# A nanobody against a Hahella transcriptional regulator

The target is a predicted transcriptional regulator from Hahella, or possibly one domain of it.

Target sequence: MYIGKLAKLTGTTPKAIRHYEALGLLPEPQRREKYRVYSDDDVEAVTLIKQAQSLGFKLSELRKLVEGVNVSEGFPFDAAIAMVKLKRETLHEEMQAIQSLDKRLKQLQEDLQNSSCRC

Starting nanobody (VHH): DVQLQESGGGSVQAGGSLTLSCTASGLVKGIIRAGWYRQAPGKERELIATIWLIGLFYYKDSVQGRFIITRDNTGDNTKSTVTLQMNRLKPEDTAVYYCNTRQSRTGKQTWGQGTRVTVSS

Here is the predicted structure of the unmutated complex.
Amino acid sequence: MYIGKLAKLTGTTPKAIRHYEALGLLPEPQRREKYRVYSDDDVEAVTLIKQAQSLGFKLSELRKLVEGVNVSEGFPFDAAIAMVKLKRETLHEEMQAIQSLDKRLKQLQEDLQNSSCRC
Amino acid sequence: DVQLQESGGGSVQAGGSLTLSCTASGLVKGIIRAGWYRQAPGKERELIATIWLIGLFYYKDSVQGRFIITRDNTGDNTKSTVTLQMNRLKPEDTAVYYCNTRQSRTGKQTWGQGTRVTVSS
């Protein structure tokens, strides 16, 4: 399939797909004459990139994960696990800060309600 | 090494449902990606759904919303099962369905024997 169909199938743009290629997140496409030719594997790969972004990972983080990796050695599990762990730790800290703020507002609400009752 | 056993194929009327199962045995701890391909008569084999160890997944547009891939690694480290729930089946879904797994360390792929699915109108 050509780049236009790949973009349509994945909800992306030809510009984004070429950017993924330049970053090394997609392999160099095969060509038929002058045109880039893509496969179902490319549809899967673009879909996975978008899913990772929806989880809060930036393209720069994804590029670092694949940078210097020999694809014949398989997926870089240790690096991927570390990246996910760091992202989860950050989210957990944010959740704790939000919970703390909510507890403070709950106390304020109770204090205001008790003060309004002049019994 | 990994050995694959597929099951759950058969014949169904359009609008019906089938569940395909693929059980991997042997060296299953390193399976990073499992998925389903299909091949209709006179057509090329096409990728329809995958599930990755890290929770990412893919569906081909023609099956999205109708097919659900799940992976169960609970209990026994000697076996891993991947399931394809196929709903609202159409005659166009008629094909031989193949389970495929990919190892993380070697990139080696293993293919099942294929299971026939026939959807009549």
């Amino acid at each position: 399939m050509y780049i236009g169909k790949l973009a349509k199938l994945t909800g992306t743009t030809p510009k984004a797909i070429r950017h993924y290629e330049a970053l090394g997140l997609l392999p160099e496409p095969q060509r038929r004459e002058k045109y880039r030719v893509y496969s179902d594997d490319d549809v899967e790969a673009v879909t996975l990139i978008k899913q990772a972004q929806s989880l809060g990972f930036k393209l720069s983080e994804l590029r670092k994960l694949v940078e210097g990796v020999n694809v014949s050695e398989g997926f870089p599990f240790d690096a991927a696990i570390a990246m996910v762990k760091l992202k989860r730790e950050t989210l957990h800290e944010e959740m704790q800060a939000i919970q703390s703020l909510d507890k403070r507002l709950k106390q304020l609400q109770e204090d205001l309600q008790n003060s309004s009752c002049r019994c | 090494d990994v050995q694959l056993q597929e099951s759950g194929g058969g014949s169904v009327q359009a609008g019906g449902s089938l569940t395909l199962s693929c059980t991997a045995s042997g060296l299953v701890k390193g399976i990073i990606r499992a998925g389903w391909y299909r091949q209709a008569p006179g057509k090329e084999r096409e990728l329809i759904a995958t599930i990755w160890l890290i929770g990412l997944f893919y569906y081909k547009d023609s099956v999205q919303g109708r097919f659900i891939i799940t992976r169960d690694n609970t209990g026994d480290n000697t076996k891993s099962t991947v399931t394809l729930q196929m709903n609202r089946l159409k005659p166009e879904d008629t094909a031989v369905y193949y389970c495929n797994t990919r190892q993380s360390r070697t990139g080696k792929q293993t293919w099942g024997q294929g299971t026939r699915v026939t959807v009549s109108s």

Numbering is sequential along each chain and follows no antibody scheme. The site on the target is largely helical, running from acidic Asp40 and Glu44, past Val43 and Thr47, to Leu48, Gln51, Ala52 and Leu55. Leu9 also contributes, as do a loop bearing Gly74 and Phe75 and the nearby Phe77.

The starting nanobody meets target Glu44 with a salt bridge from Arg33 and hydrogen bonds from Thr50 and Trp52, while its Lys60 pairs with target Asp40. Every mutation is in the nanobody, and each candidate is compared with the incumbent, the best design so far. All structures and outcomes here come from computation, not from experiment.

## CDR2 and the helical face

The first candidate carries Tyr58Asn. The original tyrosine, in CDR2, lies against the target's Val43, Glu44 and Thr47. The mutation is predicted to destabilize the complex greatly, and no reliable binding arrangement emerges. Asparagine is short and polar, and probably cannot replace the broad surface that the ring lays on the helix.

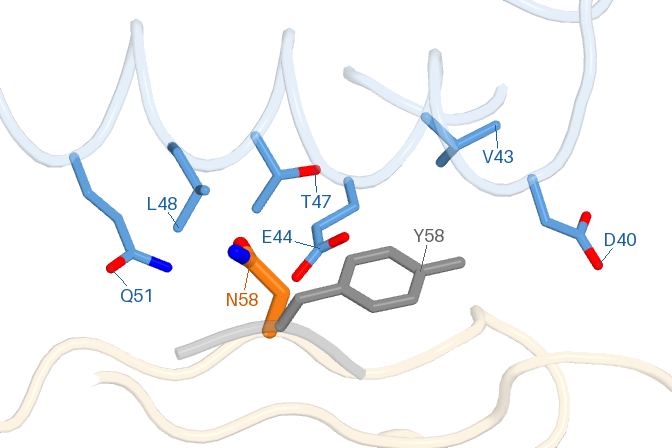
Tyr58Asn, laid onto the earlier pose near target Val43, Glu44 and Thr47, with the old side chain gray, the new one orange and target residues blue. These views use one predicted model apiece and draw its polar contacts as dashes; the text follows the consensus of the predictions, so the two can differ.

Tyr58Arg puts a long cationic side chain in place of the same ring, beside acidic target Glu44. Predicted affinity falls steeply, and the nanobody's placement becomes uncertain. A complementary charge does not appear to compensate for the loss of a rigid, flat surface.

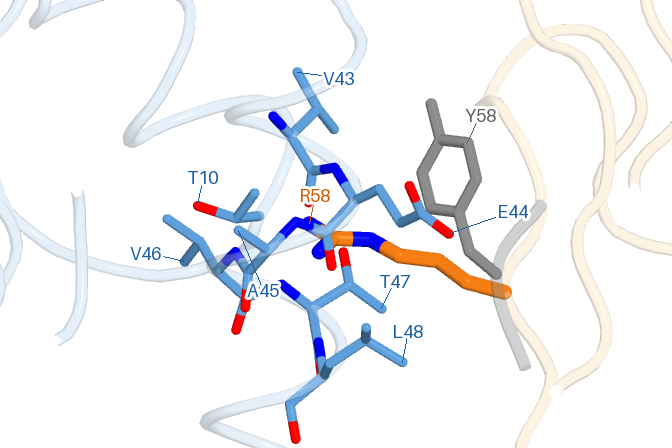
Tyr58Arg, laid onto the earlier pose, with target Val43, Glu44 and Thr47.

Tyr58His offers a smaller aromatic ring to that stretch of the target helix. The result is a large predicted destabilization, again without a dependable pose. Aromatic character alone seems insufficient, perhaps because imidazole is more polar than the tyrosine ring and covers less.

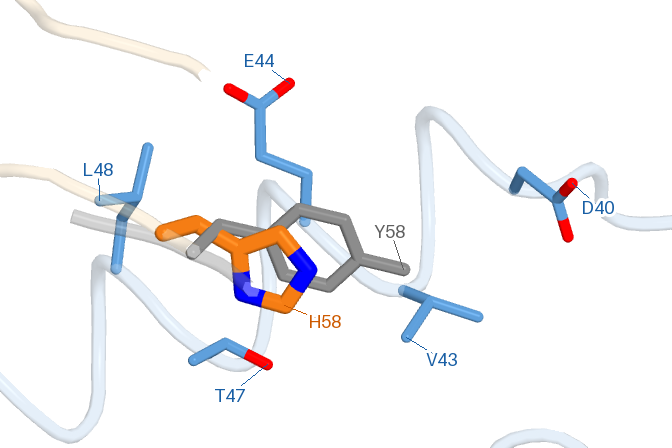
Tyr58His beside target Val43, Glu44 and Thr47.

## The nonpolar patches

In CDR1, Ile32Phe enlarges a side chain that rests on the target's Phe75 and Phe77. Predicted affinity is essentially unchanged, and the incumbent stays. The new ring touches the same phenylalanines, which suggests that a branched aliphatic group already serves this patch about as well.

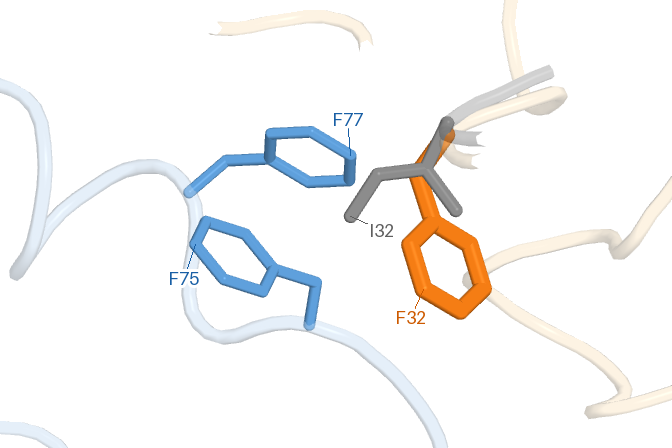
Ile32Phe with target Phe75 and Phe77.

Leu56Phe enlarges a CDR2 residue whose only partner is target Leu48. It is predicted to stabilize the complex, and this candidate becomes the incumbent. Phe56 keeps Leu48 and extends to the target's Gln51, Ala52 and Leu55, while in CDR3 Arg105 gains a main-chain hydrogen bond with target Gly74. The ring probably fills a mostly nonpolar hollow, floored by the small alanine, that leucine only partly covers.

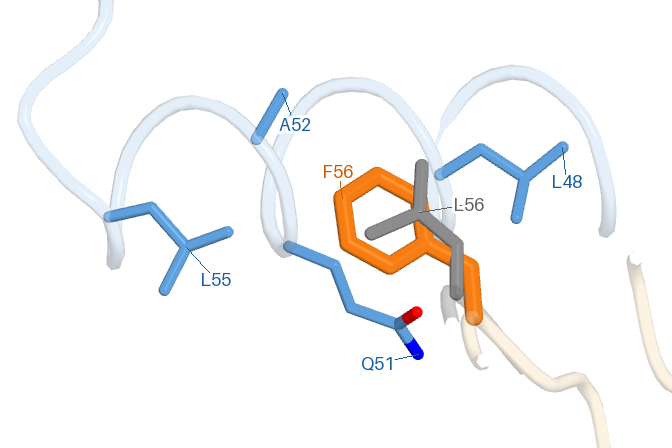
Leu56Phe among target Leu48, Gln51, Ala52 and Leu55.

## CDR2 and CDR3 along the site

Tyr58Arg is now tried alongside Phe56, with the tyrosine still lying on target Val43, Glu44 and Thr47. Once more predicted affinity drops sharply and no trustworthy pose is found. Broader packing at position 56 evidently does not make up for this substitution.

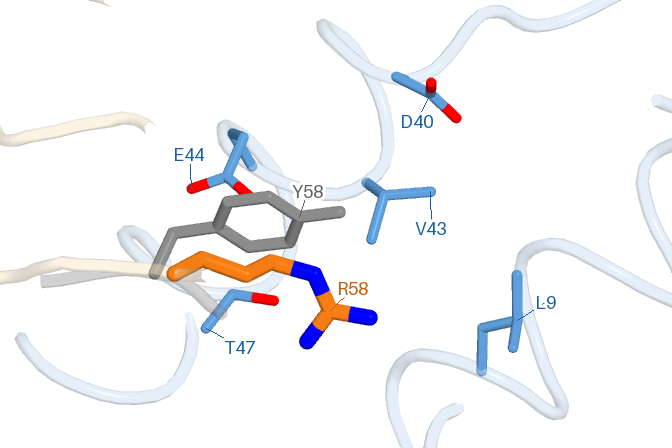
Tyr58Arg near target Asp40, Val43, Glu44 and Thr47.

The next candidate combines Phe56Leu, Phe57Ile and Ser104Gly. In the incumbent, Phe56 occupies the hollow and the backbone of Phe57 hydrogen-bonds to target Gln51; Ser104 touches target Phe77 and forms a main-chain bond with target Phe75. Together the mutations are predicted to destabilize the complex. Leu56 reaches only Leu48, Ile57 keeps the Gln51 bond, and Gly104 bonds to the backbone of Gly74 and Phe75 but leaves Phe77. Nanobody Asp61 also loses target Leu9. Reduced packing at 56 is a plausible cause, though the effects cannot be separated here.

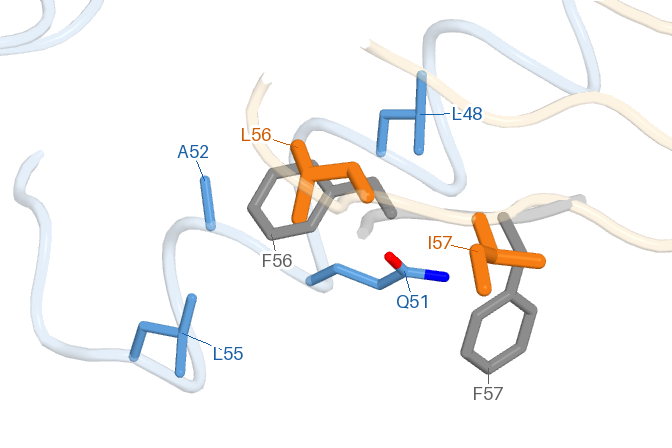
Phe56Leu and Phe57Ile with target Leu48, Gln51, Ala52 and Leu55.

Phe56Asp substitutes a carboxylate for the ring that spans target Leu48 to Leu55. A severe loss of affinity is predicted, and the model settles on no convincing arrangement. Aspartate offers little packing surface, and stripping water from its charge between leucines is likely to be costly.

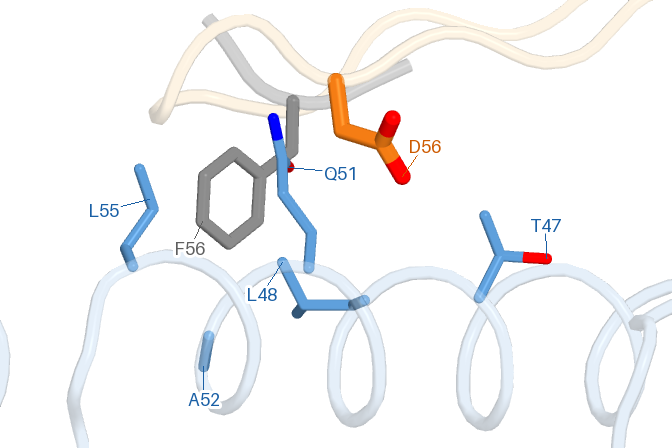
Phe56Asp facing target Leu48, Ala52 and Leu55.

Arg105Gln removes the charge from the CDR3 residue whose backbone bonds to target Gly74. The predicted stability of the complex hardly moves, so Arg105 is retained. Gln105 rests against Gly74 without that hydrogen bond, implying that neither the bond nor the charge is essential.

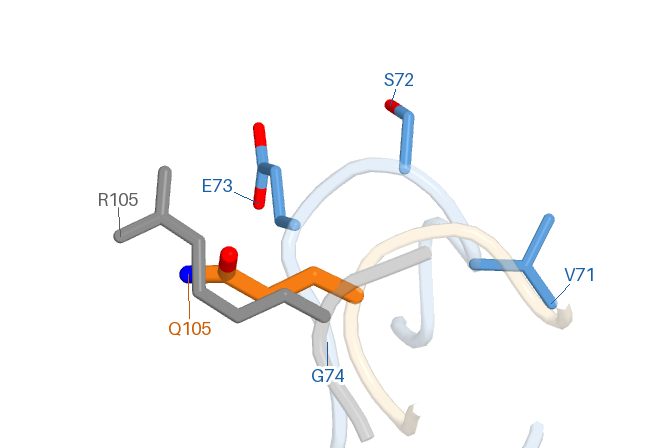
Arg105Gln beside target Ser72, Glu73 and Gly74.

With Tyr58Thr, a short, branched alcohol replaces the ring on target Val43, Glu44 and Thr47. The complex is predicted to be strongly destabilized, and its geometry is left in doubt. Threonine preserves a hydroxyl group, but presumably lacks the reach and area of tyrosine.

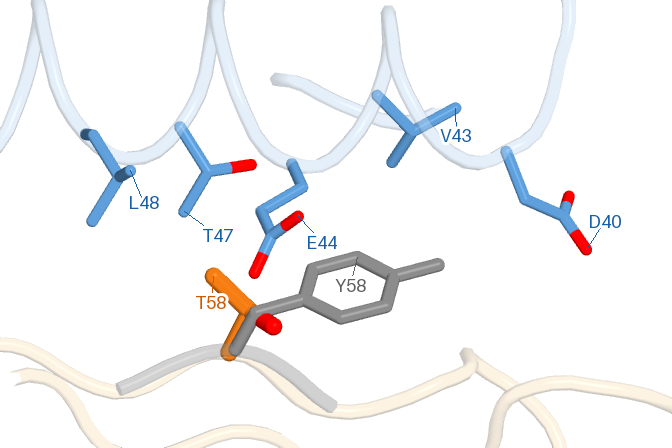
Tyr58Thr with target Val43, Glu44 and Thr47.

Phe56Val, Ser104Lys and Gly107Leu arrive together. They replace the ring in the Leu48 hollow of the target, the serine against its Phe75 and Phe77, and a glycine with no lasting target contact. Predicted affinity falls far, and no credible pose remains. Valine may underfill the hollow and lysine may crowd the target loop, but no single mutation can be blamed.

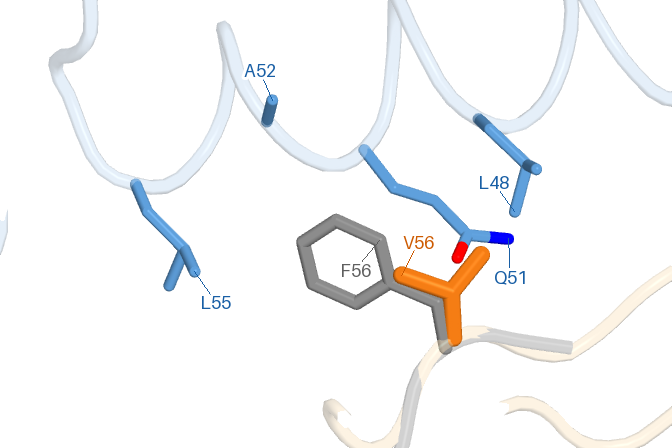
Phe56Val, laid onto the earlier pose, with target Leu48, Gln51, Ala52 and Leu55.

Another candidate joins Phe57Tyr, Tyr58His and Arg105Asn. The old residues supply, respectively, the backbone bond to target Gln51, the packing on target Val43, Glu44 and Thr47, and the backbone bond to target Gly74. The set is predicted to destabilize the complex, although a pose survives. Tyr57 keeps its bond, His58 covers Val43 and Glu44 but not Thr47, and Asn105 only grazes the target from Ser72 to Gly74. Histidine can therefore sit at 58 in some settings, though its earlier showing makes it a likely contributor to the decline.

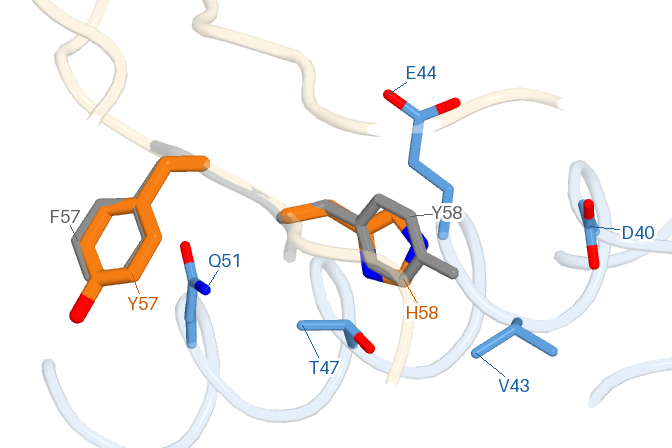
Tyr58His and Phe57Tyr with target Val43, Glu44, Thr47 and Gln51.

## The Phe75 loop and the rim

Ser104Gly now appears alone, removing the side chain from a residue that touches target Phe77 and bonds through its backbone to target Phe75. Predicted affinity rises, and the candidate takes over as incumbent. Gly104 keeps the Phe75 bond but gives up Phe77; nanobody Leu53 also eases away from Phe77, and Tyr58 from target Thr47. These lost contacts do not explain the gain. Possibly glycine's conformational freedom lets the two backbones meet with less strain. The result also suggests that this mutation was not the liability in its earlier combination.

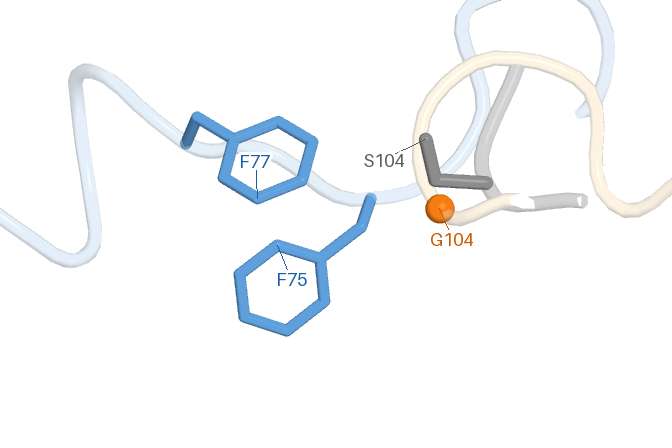
Ser104Gly next to target Phe75 and Phe77.

Gly30Tyr, Leu53Ile, Ile54Gly and Phe57Leu form the next candidate. Gly30 and Ile54 have no persistent partner on the target, Leu53 brushes its Phe77, and Phe57 makes the backbone bond to its Gln51. The combination is predicted to stabilize the complex, and all four mutations are carried forward. Tyr30 and Gly54 make no regular contact, Ile53 still only brushes Phe77, and Leu57 preserves the bond. The contacts leave the improvement unexplained, and it belongs to the group as a whole.

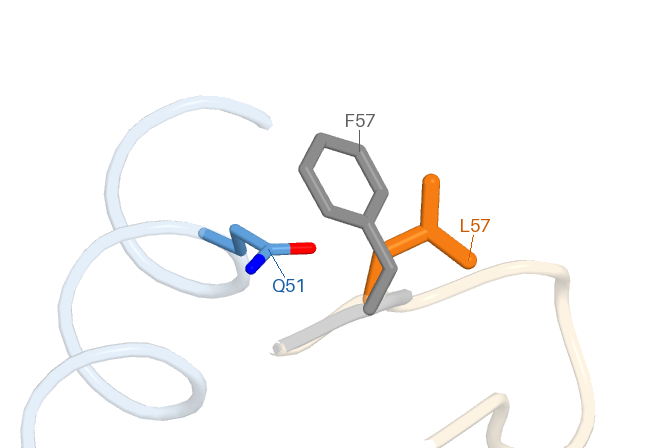
Phe57Leu beside target Gln51.

## The Leu48 hollow

Phe56Tyr adds a hydroxyl group to the ring lying among target Leu48, Gln51, Ala52 and Leu55. Predicted affinity plunges, and the nanobody can no longer be placed reliably. Such a response to one added oxygen suggests a close fit, in which the hydroxyl either clashes or is buried without a hydrogen-bond partner.

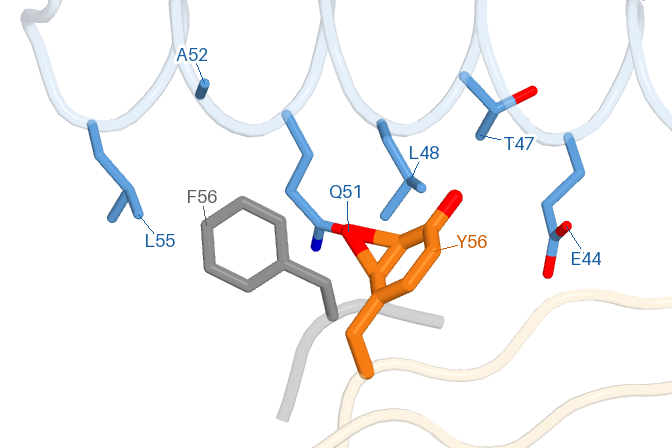
Phe56Tyr among target Leu48, Gln51, Ala52 and Leu55.

Phe56Leu, by itself this time, returns the starting residue to the same hollow. A large destabilization is predicted. The pose persists, with Leu56 touching target Leu48 and Gln51 but falling short of Ala52 and Leu55. Hydrophobicity alone is apparently not enough, and the length and flatness of the phenyl ring probably matter too.

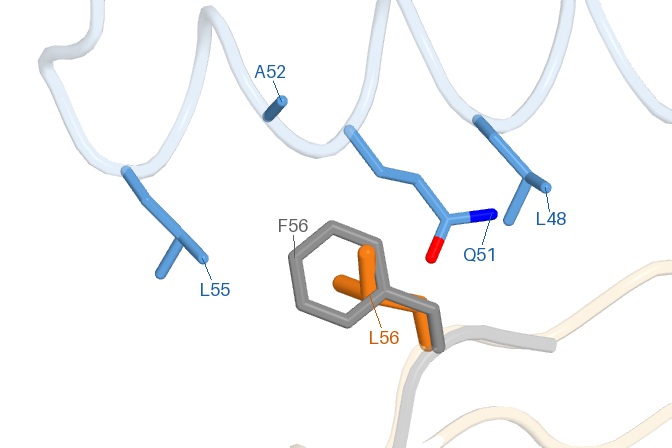
Phe56Leu with target Leu48, Gln51, Ala52 and Leu55.

## CDR1, CDR3 and their neighbors

Ala34Ser, Gln103Ser and Gln109Asp alter three residues that have no sustained contact with the target. Predicted affinity increases, making this candidate the incumbent. None of the new side chains engages the target either, although Tyr30 rests on target Phe77 in this design. An indirect effect on loop conformation is conceivable, but the mutated residues' contacts offer no explanation and none can be credited individually.

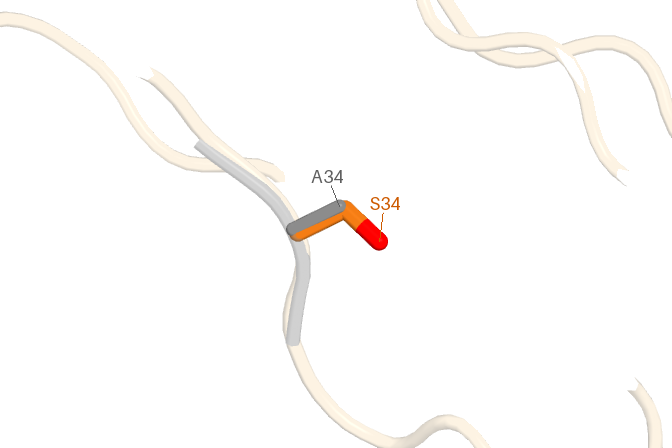
Ala34Ser, with no target residue close enough to be drawn.

Tyr30Trp, Ile32Gln, Leu57Val and Tyr58Arg change both parts of the interface at once. Tyr30 lies on target Phe77 and Ile32 on target Phe75 and Phe77, while Leu57 bonds to target Gln51 and Tyr58 covers target Val43 and Glu44. The complex is predicted to be greatly destabilized, with no well-defined pose. Arginine at 58 could account for this, given its behavior alone, and a polar glutamine against the phenylalanines may add to the cost.

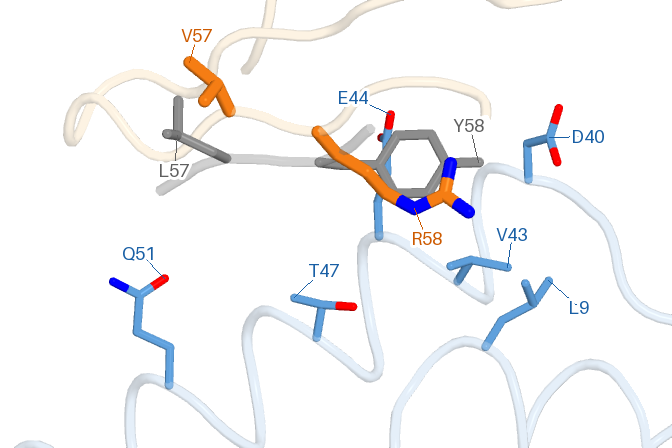
Tyr58Arg and Leu57Val near target Val43, Glu44, Thr47 and Gln51.

Gly104Asp places a charged side chain where the nanobody's backbone bonds to that of target Phe75. Predicted affinity declines steeply, and no dependable arrangement is obtained. Aspartate would both restrict the backbone and bring a carboxylate close to the target's aromatic rings, and either effect could be responsible.

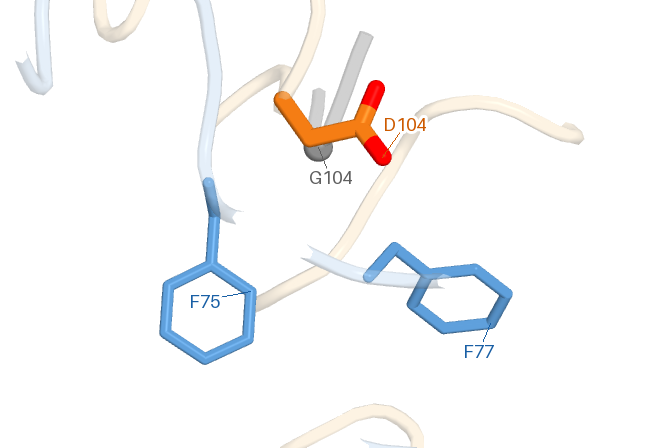
Gly104Asp beside target Phe75 and Phe77.

## The complex as a whole

The best design overall carries Leu56Phe and Ser104Gly, the group Gly30Tyr, Leu53Ile, Ile54Gly and Phe57Leu, and the group Ala34Ser, Gln103Ser and Gln109Asp. Its interface is modelled with confidence, and its predicted affinity is far above that of the starting nanobody.

Final sequence: DVQLQESGGGSVQAGGSLTLSCTASGLVKYIIRSGWYRQAPGKERELIATIWIGGFLYYKDSVQGRFIITRDNTGDNTKSTVTLQMNRLKPEDTAVYYCNTRSGRTGKDTWGQGTRVTVSS

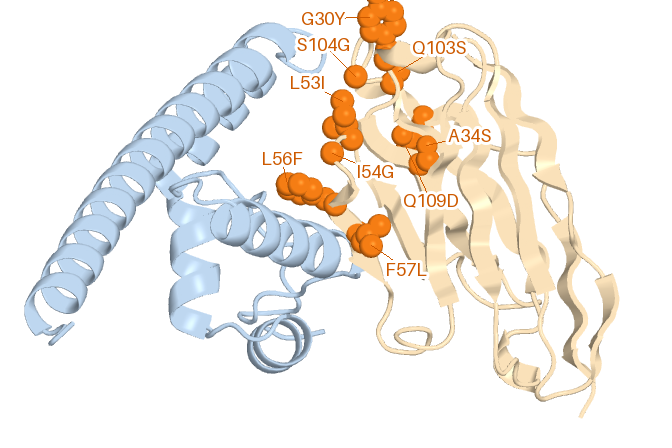
The whole final complex, with the target pale blue, the nanobody pale orange and the side chains that differ from the start as orange spheres.

## What the target wants

On the helical face, the predictions favor two specific aromatic residues in CDR2. Phenylalanine at 56 suits the hollow formed by target Leu48, Gln51, Ala52 and Leu55, where smaller, charged or hydroxylated side chains are best avoided. Tyrosine at 58 covers target Val43 and Glu44, and is strongly preferred to asparagine, threonine, histidine or arginine. Between them, position 57 bonds to target Gln51 through its backbone and does so with several different side chains.

At target Phe75 and Phe77, the predictions favor a nonpolar residue at 32, either isoleucine or phenylalanine, and glycine at 104 for the backbone bond to Phe75. Aspartate at 104 is strongly disfavored, whereas 105 accepts glutamine as readily as arginine. Tyr30 adds contact with Phe77, though its separate worth is unknown.

The modelled interface also retains Arg33, Thr50 and Trp52 as polar partners for target Glu44, and Lys60 for target Asp40, with nanobody Leu47 against Glu44 and Asp61 against target Leu9. Nanobody Glu46 lies near the like-charged Asp40, a possible repulsion. None of these positions was varied, so the firmest predicted preferences are for Phe56, Tyr58 and Gly104.